The target is a nucleic acid-binding protein from Streptomyces, or possibly one domain of it.

Target sequence: MADTPPFPDDLIETQQRLHQARAEYTALCRALPWSVEPLPGWPGAAHPHTGEVTGGREASPGYTPEEEAEERRLWDLVRELSVAVSTHPYWAALEKDAGLVKARMELKKHPKAQPDAASAAGGGAE

The site is largely helical, with flanking loops, and mixes aromatic and aliphatic side chains with many charged ones. The binder is a 66-residue minibinder with two helices and a C-terminal loop.

Starting binder: GDEDIMDMLLKIFDLMIDILTNKLMKKYLDKGKEEEFKKELRKKVAKIDEPFYDIIRARLWLRRRR

Computed backbone of the complex, before any changes:
């Protein structure tokens, strides 16, 4: 198994931008309401014999136009950066079966490709 | 939790792109057809992207219905 040739700086940067875009998309989805459309909540269900009520949910206001636009923007960015990484000329320079899967894994884990916000969010010790 | 599901869905999308990329690299790039590889990759990613995004949005909408 041969060592992976060094990655060009622009490929590392594109991978970092991809990791960052994924982290931003995930964070946005965590902050968004539970439904795209405004929807009423519901009360929990009472246990048939005890009467204990569990499992309700508050009403959702739905997404604002700004939230929907930002969700779309980040998703499109994830897709475009994924394509940009895969279409980089670095991969064309590798020999057939020269560890392409390994090289892609190494790029994803490359220290300089990690997202800055995810590193800080991960407690800094990672 | 819902956060775990979103992380999983993004990882599945990444895996689908990796599998597709590997298949197209073997078919086109290994044969020196770099421009065909790029064209086919963009085309097929667009076909995966649209229904996968719809699934993600439907999942967020359907959280209420568990």
């Amino acid at each position: 198994m041969a060592d992976t040739p060094p990655f060009p700086d622009d490929l590392i940067e594109t991978q970092q931008r991809l990791h960052q875009a994924r982290a931003e998309y995930t964070a946005l989805c965590r902050a968004l309401p539970w439904s795209v459309e405004p929807l009423p909540g519901w009360p929990g269900a009472a246990h048939p014999h005890t009467g204990e009520v569990t499992g309700g949910r508050e009403a959702s206001p739905g997404y604002t136009p700004e939230e929907e636009a930002e969700e779309r923007r980040l998703w499109d960015l994830v897709r475009e950066l994924s394509v940009a990484v895969s279409t980089h000329p670095y991969w064309a320079a590798l020999e057939k079966d020269a560890g392409l899967v390994k090289a892609r894994m190494e790029l994803k884990k490359h220290p300089k490709a990690q997202p800055d916000a995810a590193s800080a969010a991960g407690g800094g010790a990672e | 939790g819902d956060e775990d599901i979103m992380d999983m869905l993004l990882k599945i999308f990444d895996l689908m792109i990796d599998i597709l990329t590997n298949k197209l690299m073997k078919k086109y790039l290994d044969k020196g057809k770099e421009e065909e590889f790029k064209k086919e990759l963009r085309k097929k990613v667009a076909k995966i992207d649209e229904p996968f995004y719809d699934i993600i949005r439907a999942r967020l909408w359907l959280r209420r219905r568990r």

All structures and effects described here are computational predictions of the interface, not measurements. Each mutant is built on, and compared with, the best design so far, called the incumbent. Residues are the binder's unless marked as the target's.

Q: What does E34Q+F37M+R64E do to the starting design?

A: It is predicted to weaken binding greatly. In helix 2, Q34 gives up the contact with target A92, while M37 still meets target T87. The loop's charge reversal removes a contact with target W42, a ring that can pair favorably with arginine. The binder also shifts, and no single substitution can be blamed.

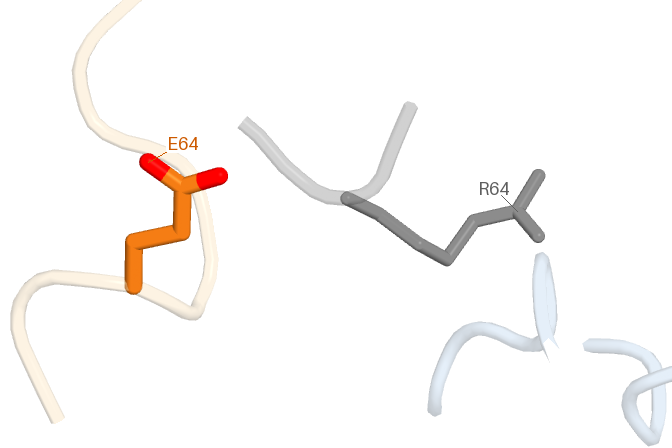
R64E, with the old binder overlaid on the new pose and no target residue near enough to draw; close-ups show old side chains in gray, new ones in orange and target residues in blue. Throughout, dashed lines are the polar contacts of just the one model drawn; only those that persist from model to model count as bonds in the text.

Q: How does Y53H, in helix 2, fare?

A: It is expected to enhance affinity and becomes the incumbent. Histidine keeps tyrosine's hydrogen bond to target E71 and its contact with target W75, but leaves target R72. Elsewhere, R59 gains a hydrogen bond to the backbone of target C29. The smaller ring may fit more easily, though the contacts do not settle the cause.

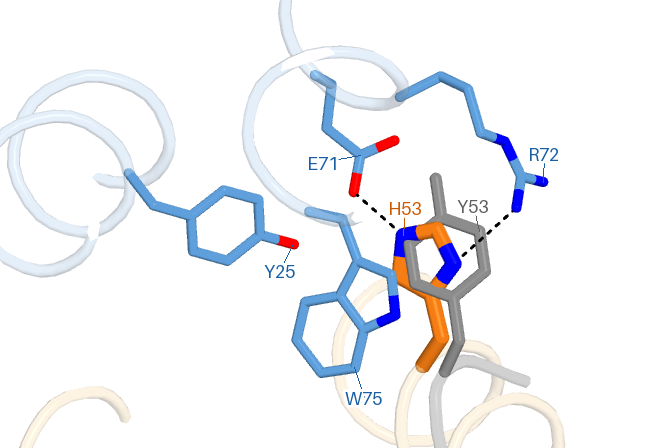
Y53H with target Y25, E71, R72 and W75.

Q: What follows from M25V+V45A+L62V?

A: This mutant is a poorer predicted binder. In helix 1, M25 reaches target W91, L100 and R104, whereas valine reaches only L100. In helix 2, A45 loses target R79 and only grazes target V83. The loop's V62 trades a backbone hydrogen bond to target R57 for contact with target W34 and R57. Shortening the helical side chains plausibly leaves the interface less filled.

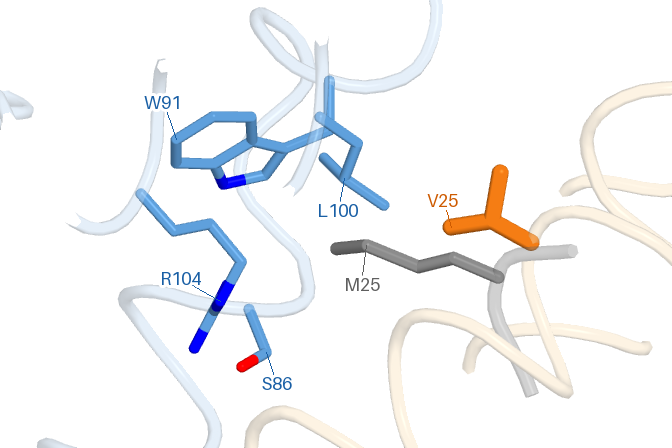
M25V with target S86, W91, L100 and R104.

Q: What is the effect of D2I+E34D+R63Y?

A: It is predicted to destabilize the complex. Near the N-terminus, isoleucine cannot replace D2's salt bridge to target R57. The shorter D34 loses target A92, and Y63 gives up both target W34 and a salt bridge to target E37. The binder moves, and the lost charge pairs may contribute to the decline.

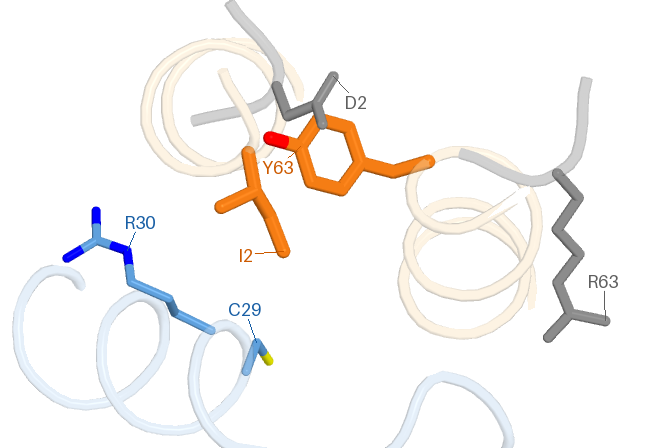
R63Y and D2I with target C29 and R30, the old binder overlaid on the new pose.

Q: How does M6L+N22I+D49S compare?

A: It is predicted to strengthen binding, and all three substitutions carry forward in the new incumbent. In helix 1, L6 adds target T26 to its contact with target C29, and I22 exchanges a hydrogen bond to target R104 for nonpolar contact with target L100. In helix 2, S49 stays against target W75 and R79 but loses aspartate's hydrogen bond and salt bridge to them. Better hydrophobic packing may outweigh those polar losses, although no substitution is isolated.

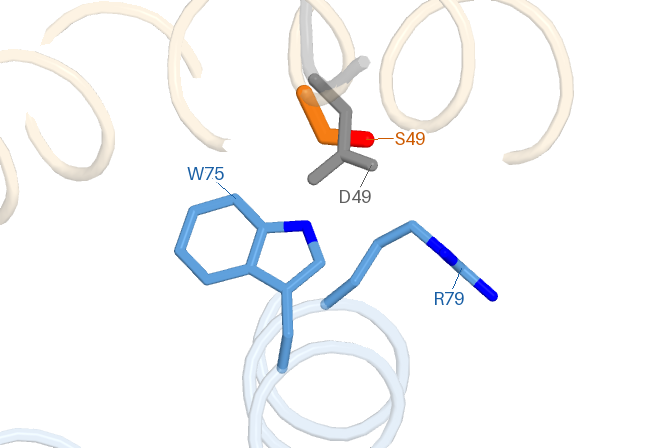
D49S with target W75 and R79.

Q: What happens with L10W, in helix 1?

A: It is expected to reduce affinity. Leucine lies against target R22 and W75, and tryptophan adds target Y25 and V78. However, the binder shifts: L6 loses target C29, F13 loses target W75, and D7's salt bridge to target R30 breaks. The large ring probably gains its contacts by displacing its neighbors.

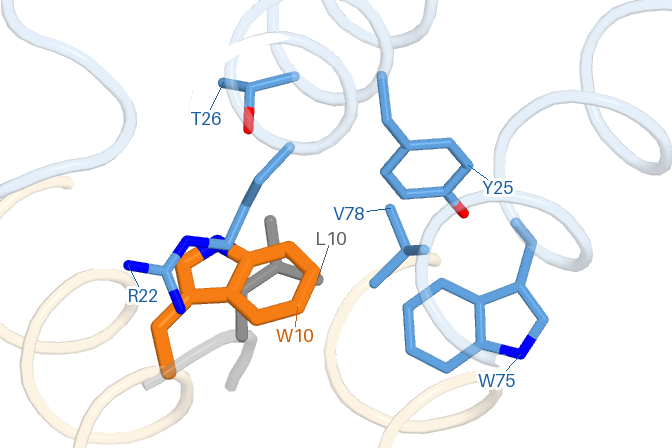
L10W with target R22, Y25, T26, W75 and V78.

Q: And L6V, one turn earlier?

A: The change is predicted to be neutral, so L6 stays. Valine retains target T26 and C29 and adds target Y25, while salt bridges from D7 and D14 to target R30 and R22 disappear. Either branched hydrophobic residue seems to suit this patch.

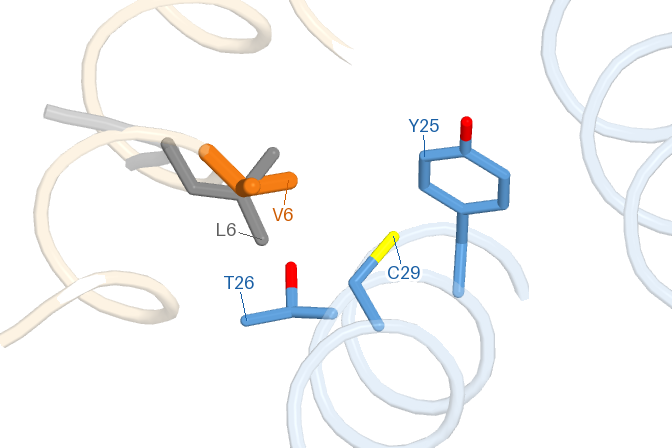
L6V with target Y25, T26 and C29.

Q: What does L41M+H53F+R64Q do?

A: Predicted binding is essentially unchanged. In helix 2, M41 meets target T87 instead of S86. F53 cannot hydrogen-bond to target E71, but lies against target E71, R72 and W75. Like arginine, Q64 only skims target W42. The hydrogen bond from position 53 appears dispensable in this combination.

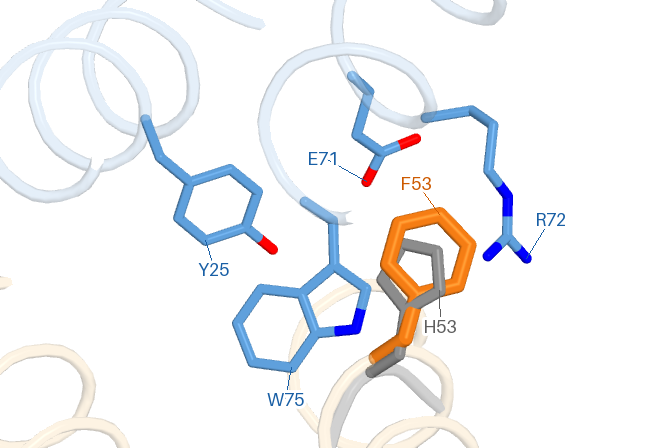
H53F with target Y25, E71, R72 and W75.

Q: What about E3D, early in helix 1?

A: It is expected to leave affinity about the same. Both acids rest against target R30 and form a salt bridge with it, so side-chain length seems to matter little here.

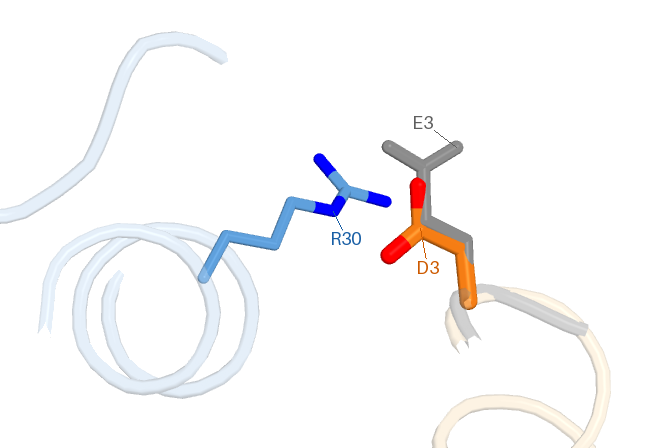
E3D with target R30.

Q: How does D14Y+K38Y+L41F fare?

A: It is predicted to be strongly deleterious. In helix 1, D14 bridges target R22 and K108, whereas tyrosine only lies against target L18 and R22. In helix 2, Y38 keeps target T87, and F41 spreads from target S86 onto V83 and T87. Removing an acid between two basic residues is a likely cost, but the added bulk could also be responsible.

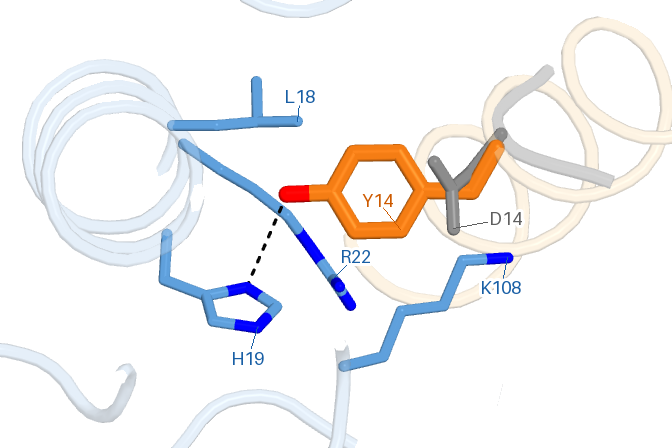
D14Y with target L18, H19, R22 and K108.

Q: What is the effect of K11F, in helix 1?

A: It is neither a better nor a poorer predicted binder. Lysine touches E126, the target's last residue, while phenylalanine finds no lasting partner. That terminal contact probably contributes little.

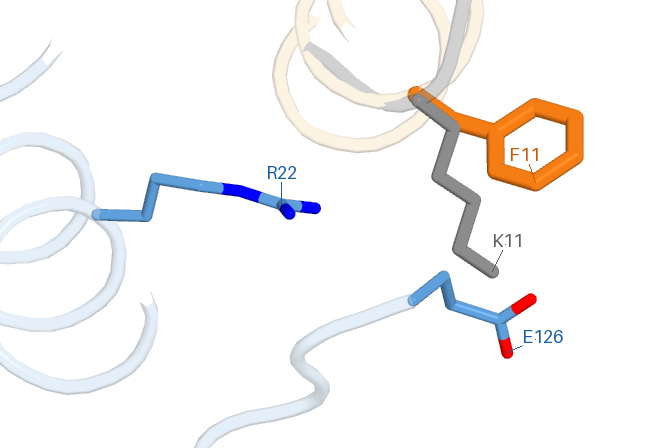
K11F with target R22 and E126.

Q: What follows from E3D+M25R+A46N?

A: The combination is predicted to be neutral. D3 keeps the salt bridge to target R30. R25 replaces methionine's packing against target W91, K96 and L100 with hydrogen bonds to the backbone of target W91, L94 and E95. In helix 2, N46 hydrogen-bonds to target R79, which alanine only brushed. These gains may offset losses that include D30's salt bridge to target K96.

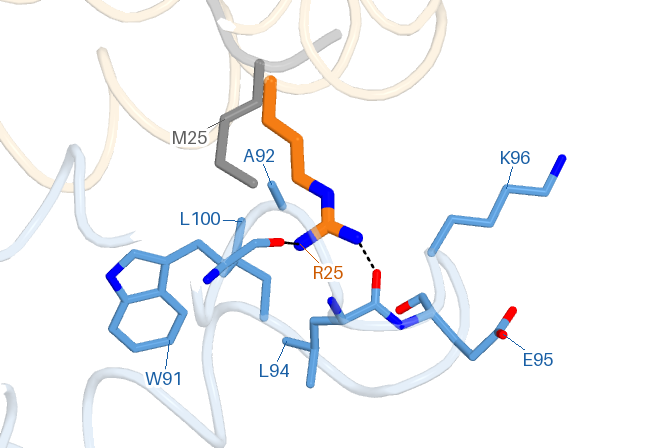
M25R with target W91, A92, L94, E95, K96 and L100.

Q: How does K11D compare?

A: No real change in affinity is expected. D11 leaves target E126 for a salt bridge with target R22. D7 also engages that arginine, but D14 lets go of it, so the charge pairing seems to be redistributed with no net benefit.

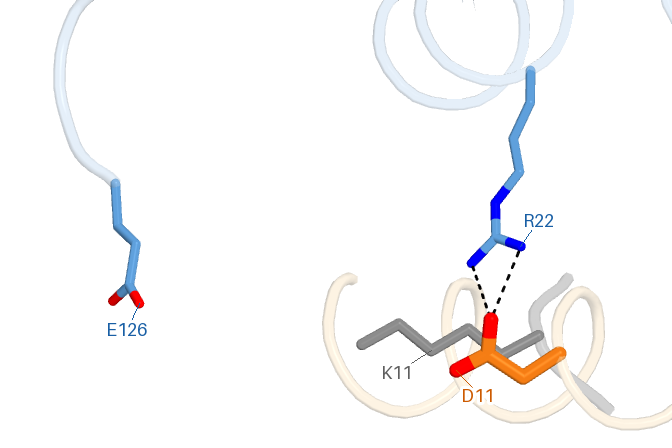
K11D with target R22 and E126.

Q: What happens with I22V+M25R+R57M?

A: It is predicted to weaken binding, and the binder settles differently. V22 still touches target L100, while R25 meets target W91 and L100 and hydrogen-bonds to the W91 backbone. At the end of helix 2, M57 lies against target Y63 and E71 but loses arginine's salt bridges to target E68 and E71. Since M25R was tolerated in another combination, those bridges are a reasonable suspect, though unproven.

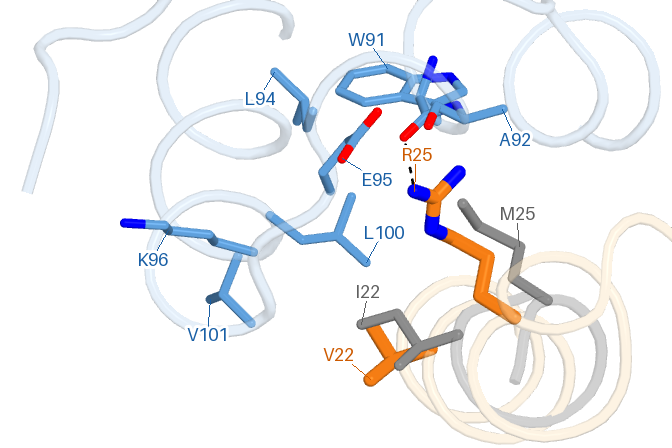
M25R and I22V with target W91, A92, L94, E95, K96, L100 and V101.

Q: What does L10K+R59L+R65M do?

A: The result is a poorer predicted binder with an altered pose. K10 leaves target R22 and W75 to hydrogen-bond with target T26. In the loop, R59 donates hydrogen bonds to target Y63 and the backbone of target C29 and P33, which leucine's side chain cannot do. The previously free position 65 now just grazes target R57. Lost packing at 10 and lost hydrogen bonds at 59 could both matter.

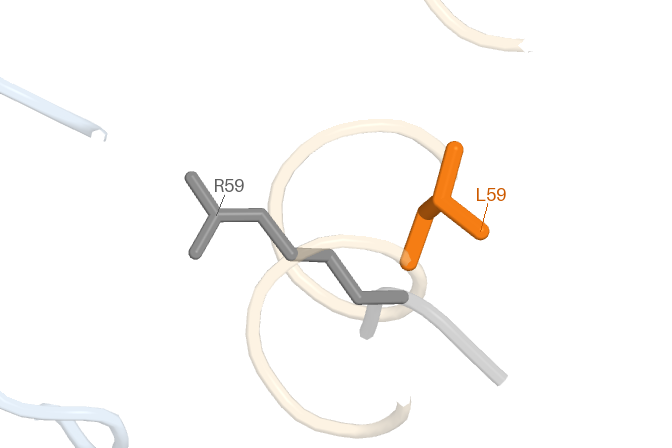
R59L, with the old binder overlaid on the new pose and no target residue near enough to draw.

Q: And F37D+K38E+R59N?

A: It is expected to reduce affinity sharply. D37 loses phenylalanine's contact with target T87, although E38 keeps its own. N59 only skims target W34, S35 and L39, and is probably too short to reproduce arginine's hydrogen bonds. Swapping a helix 2 ring for a charge may add to the cost, but the effects cannot be separated.

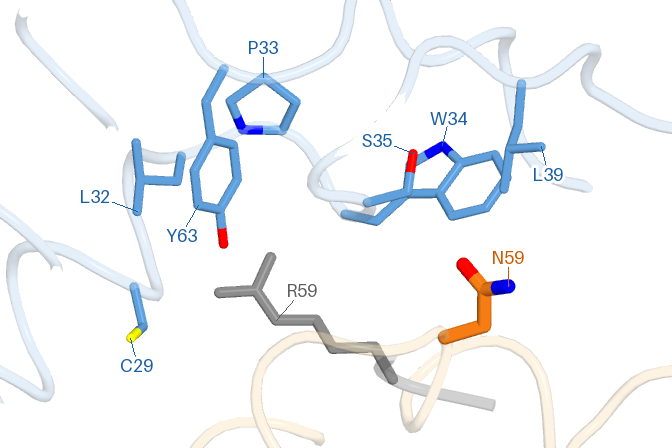
R59N with target C29, L32, P33, W34, S35, L39 and Y63.

Q: How does L6E+S49T+L62M fare?

A: It is predicted to destabilize the complex. E6 keeps target C29 but loses T26, placing a charge where hydrophobic residues have served. T49 makes only faint contact with target W75 and R79. M62 loses target W34 and the backbone hydrogen bond to target R57. All three positions loosen, so the cost may be shared.

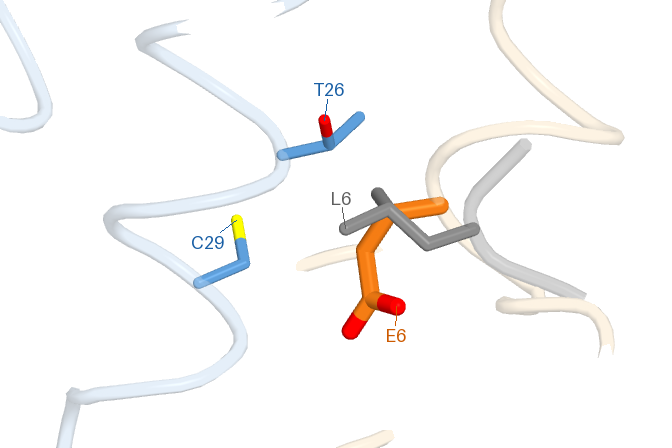
L6E with target T26 and C29.

Q: What is the effect of D7M, in helix 1?

A: It is predicted to be neutral. The salt bridge to target R30 disappears, and methionine only brushes target T26 and E126. The bridge may be expendable because E3 also pairs with that arginine.

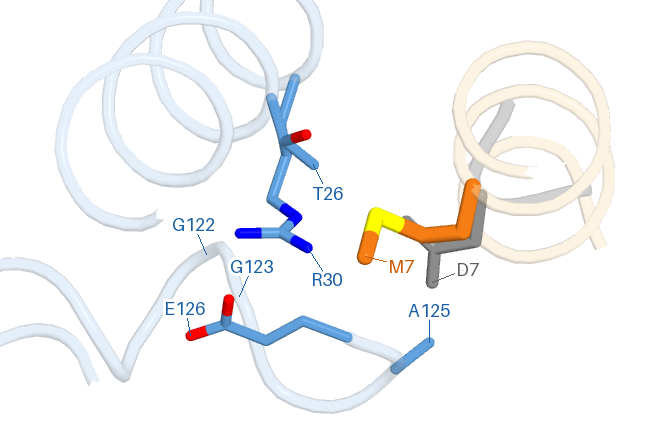
D7M with target T26, R30, G122, G123, A125 and E126.

Q: What about R42Q, in helix 2?

A: Predicted affinity hardly moves. Both side chains make only marginal contact with target V83, suggesting that this position and its charge contribute little.

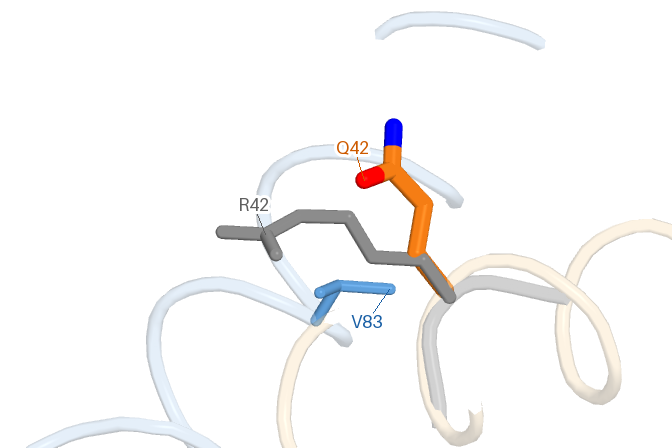
R42Q with target V83.

The best design overall carries M6L+N22I+D49S+Y53H. It is a far better predicted binder than the starting design, and its interface is modelled with confidence.

Final binder: GDEDILDMLLKIFDLMIDILTIKLMKKYLDKGKEEEFKKELRKKVAKISEPFHDIIRARLWLRRRR

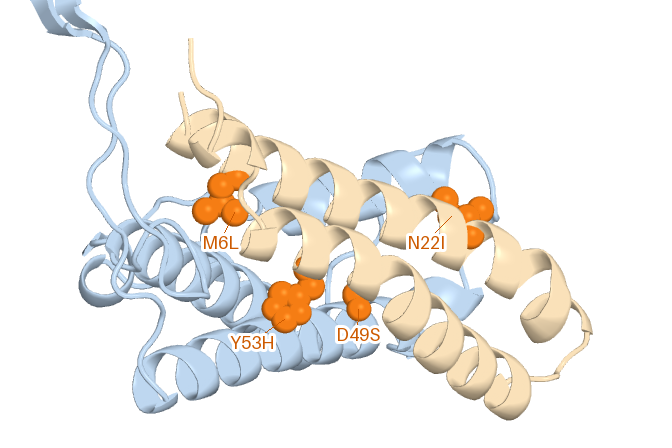
The final complex, with the target in pale blue, the binder in pale orange and side chains that differ from the start as orange spheres.

The predictions favor well-fitted packing around target W75, supplied by L10, F13, S49, F52, H53 and I56. Leucine is preferred to tryptophan at 10, and histidine to tyrosine at 53. Position 6 suits leucine or valine against target T26 and C29. Further along, I22 and M25 cover target L100, while F37, K38 and L41 meet target S86 and T87.

They also favor keeping complementary polar groups: acids at 14 and 18 facing target R22, R104 and K108, R57 facing target E68 and E71, and R59 hydrogen-bonding to the target backbone. Support for these, as for positions 22, 25, 37, 38, 41 and 49, comes from modelled contacts or combined substitutions and is less certain. Positions 7, 11 and 42 tolerate the changes tried, and either acid works at 3.

The changes to avoid are excess bulk at 10 and, more tentatively, charges at 6, 10 or 37, shorter side chains at 25 and 45, and loss of the polar groups at 14, 57 or 59. Extra contacts offer little predicted benefit when they displace the packing already in place.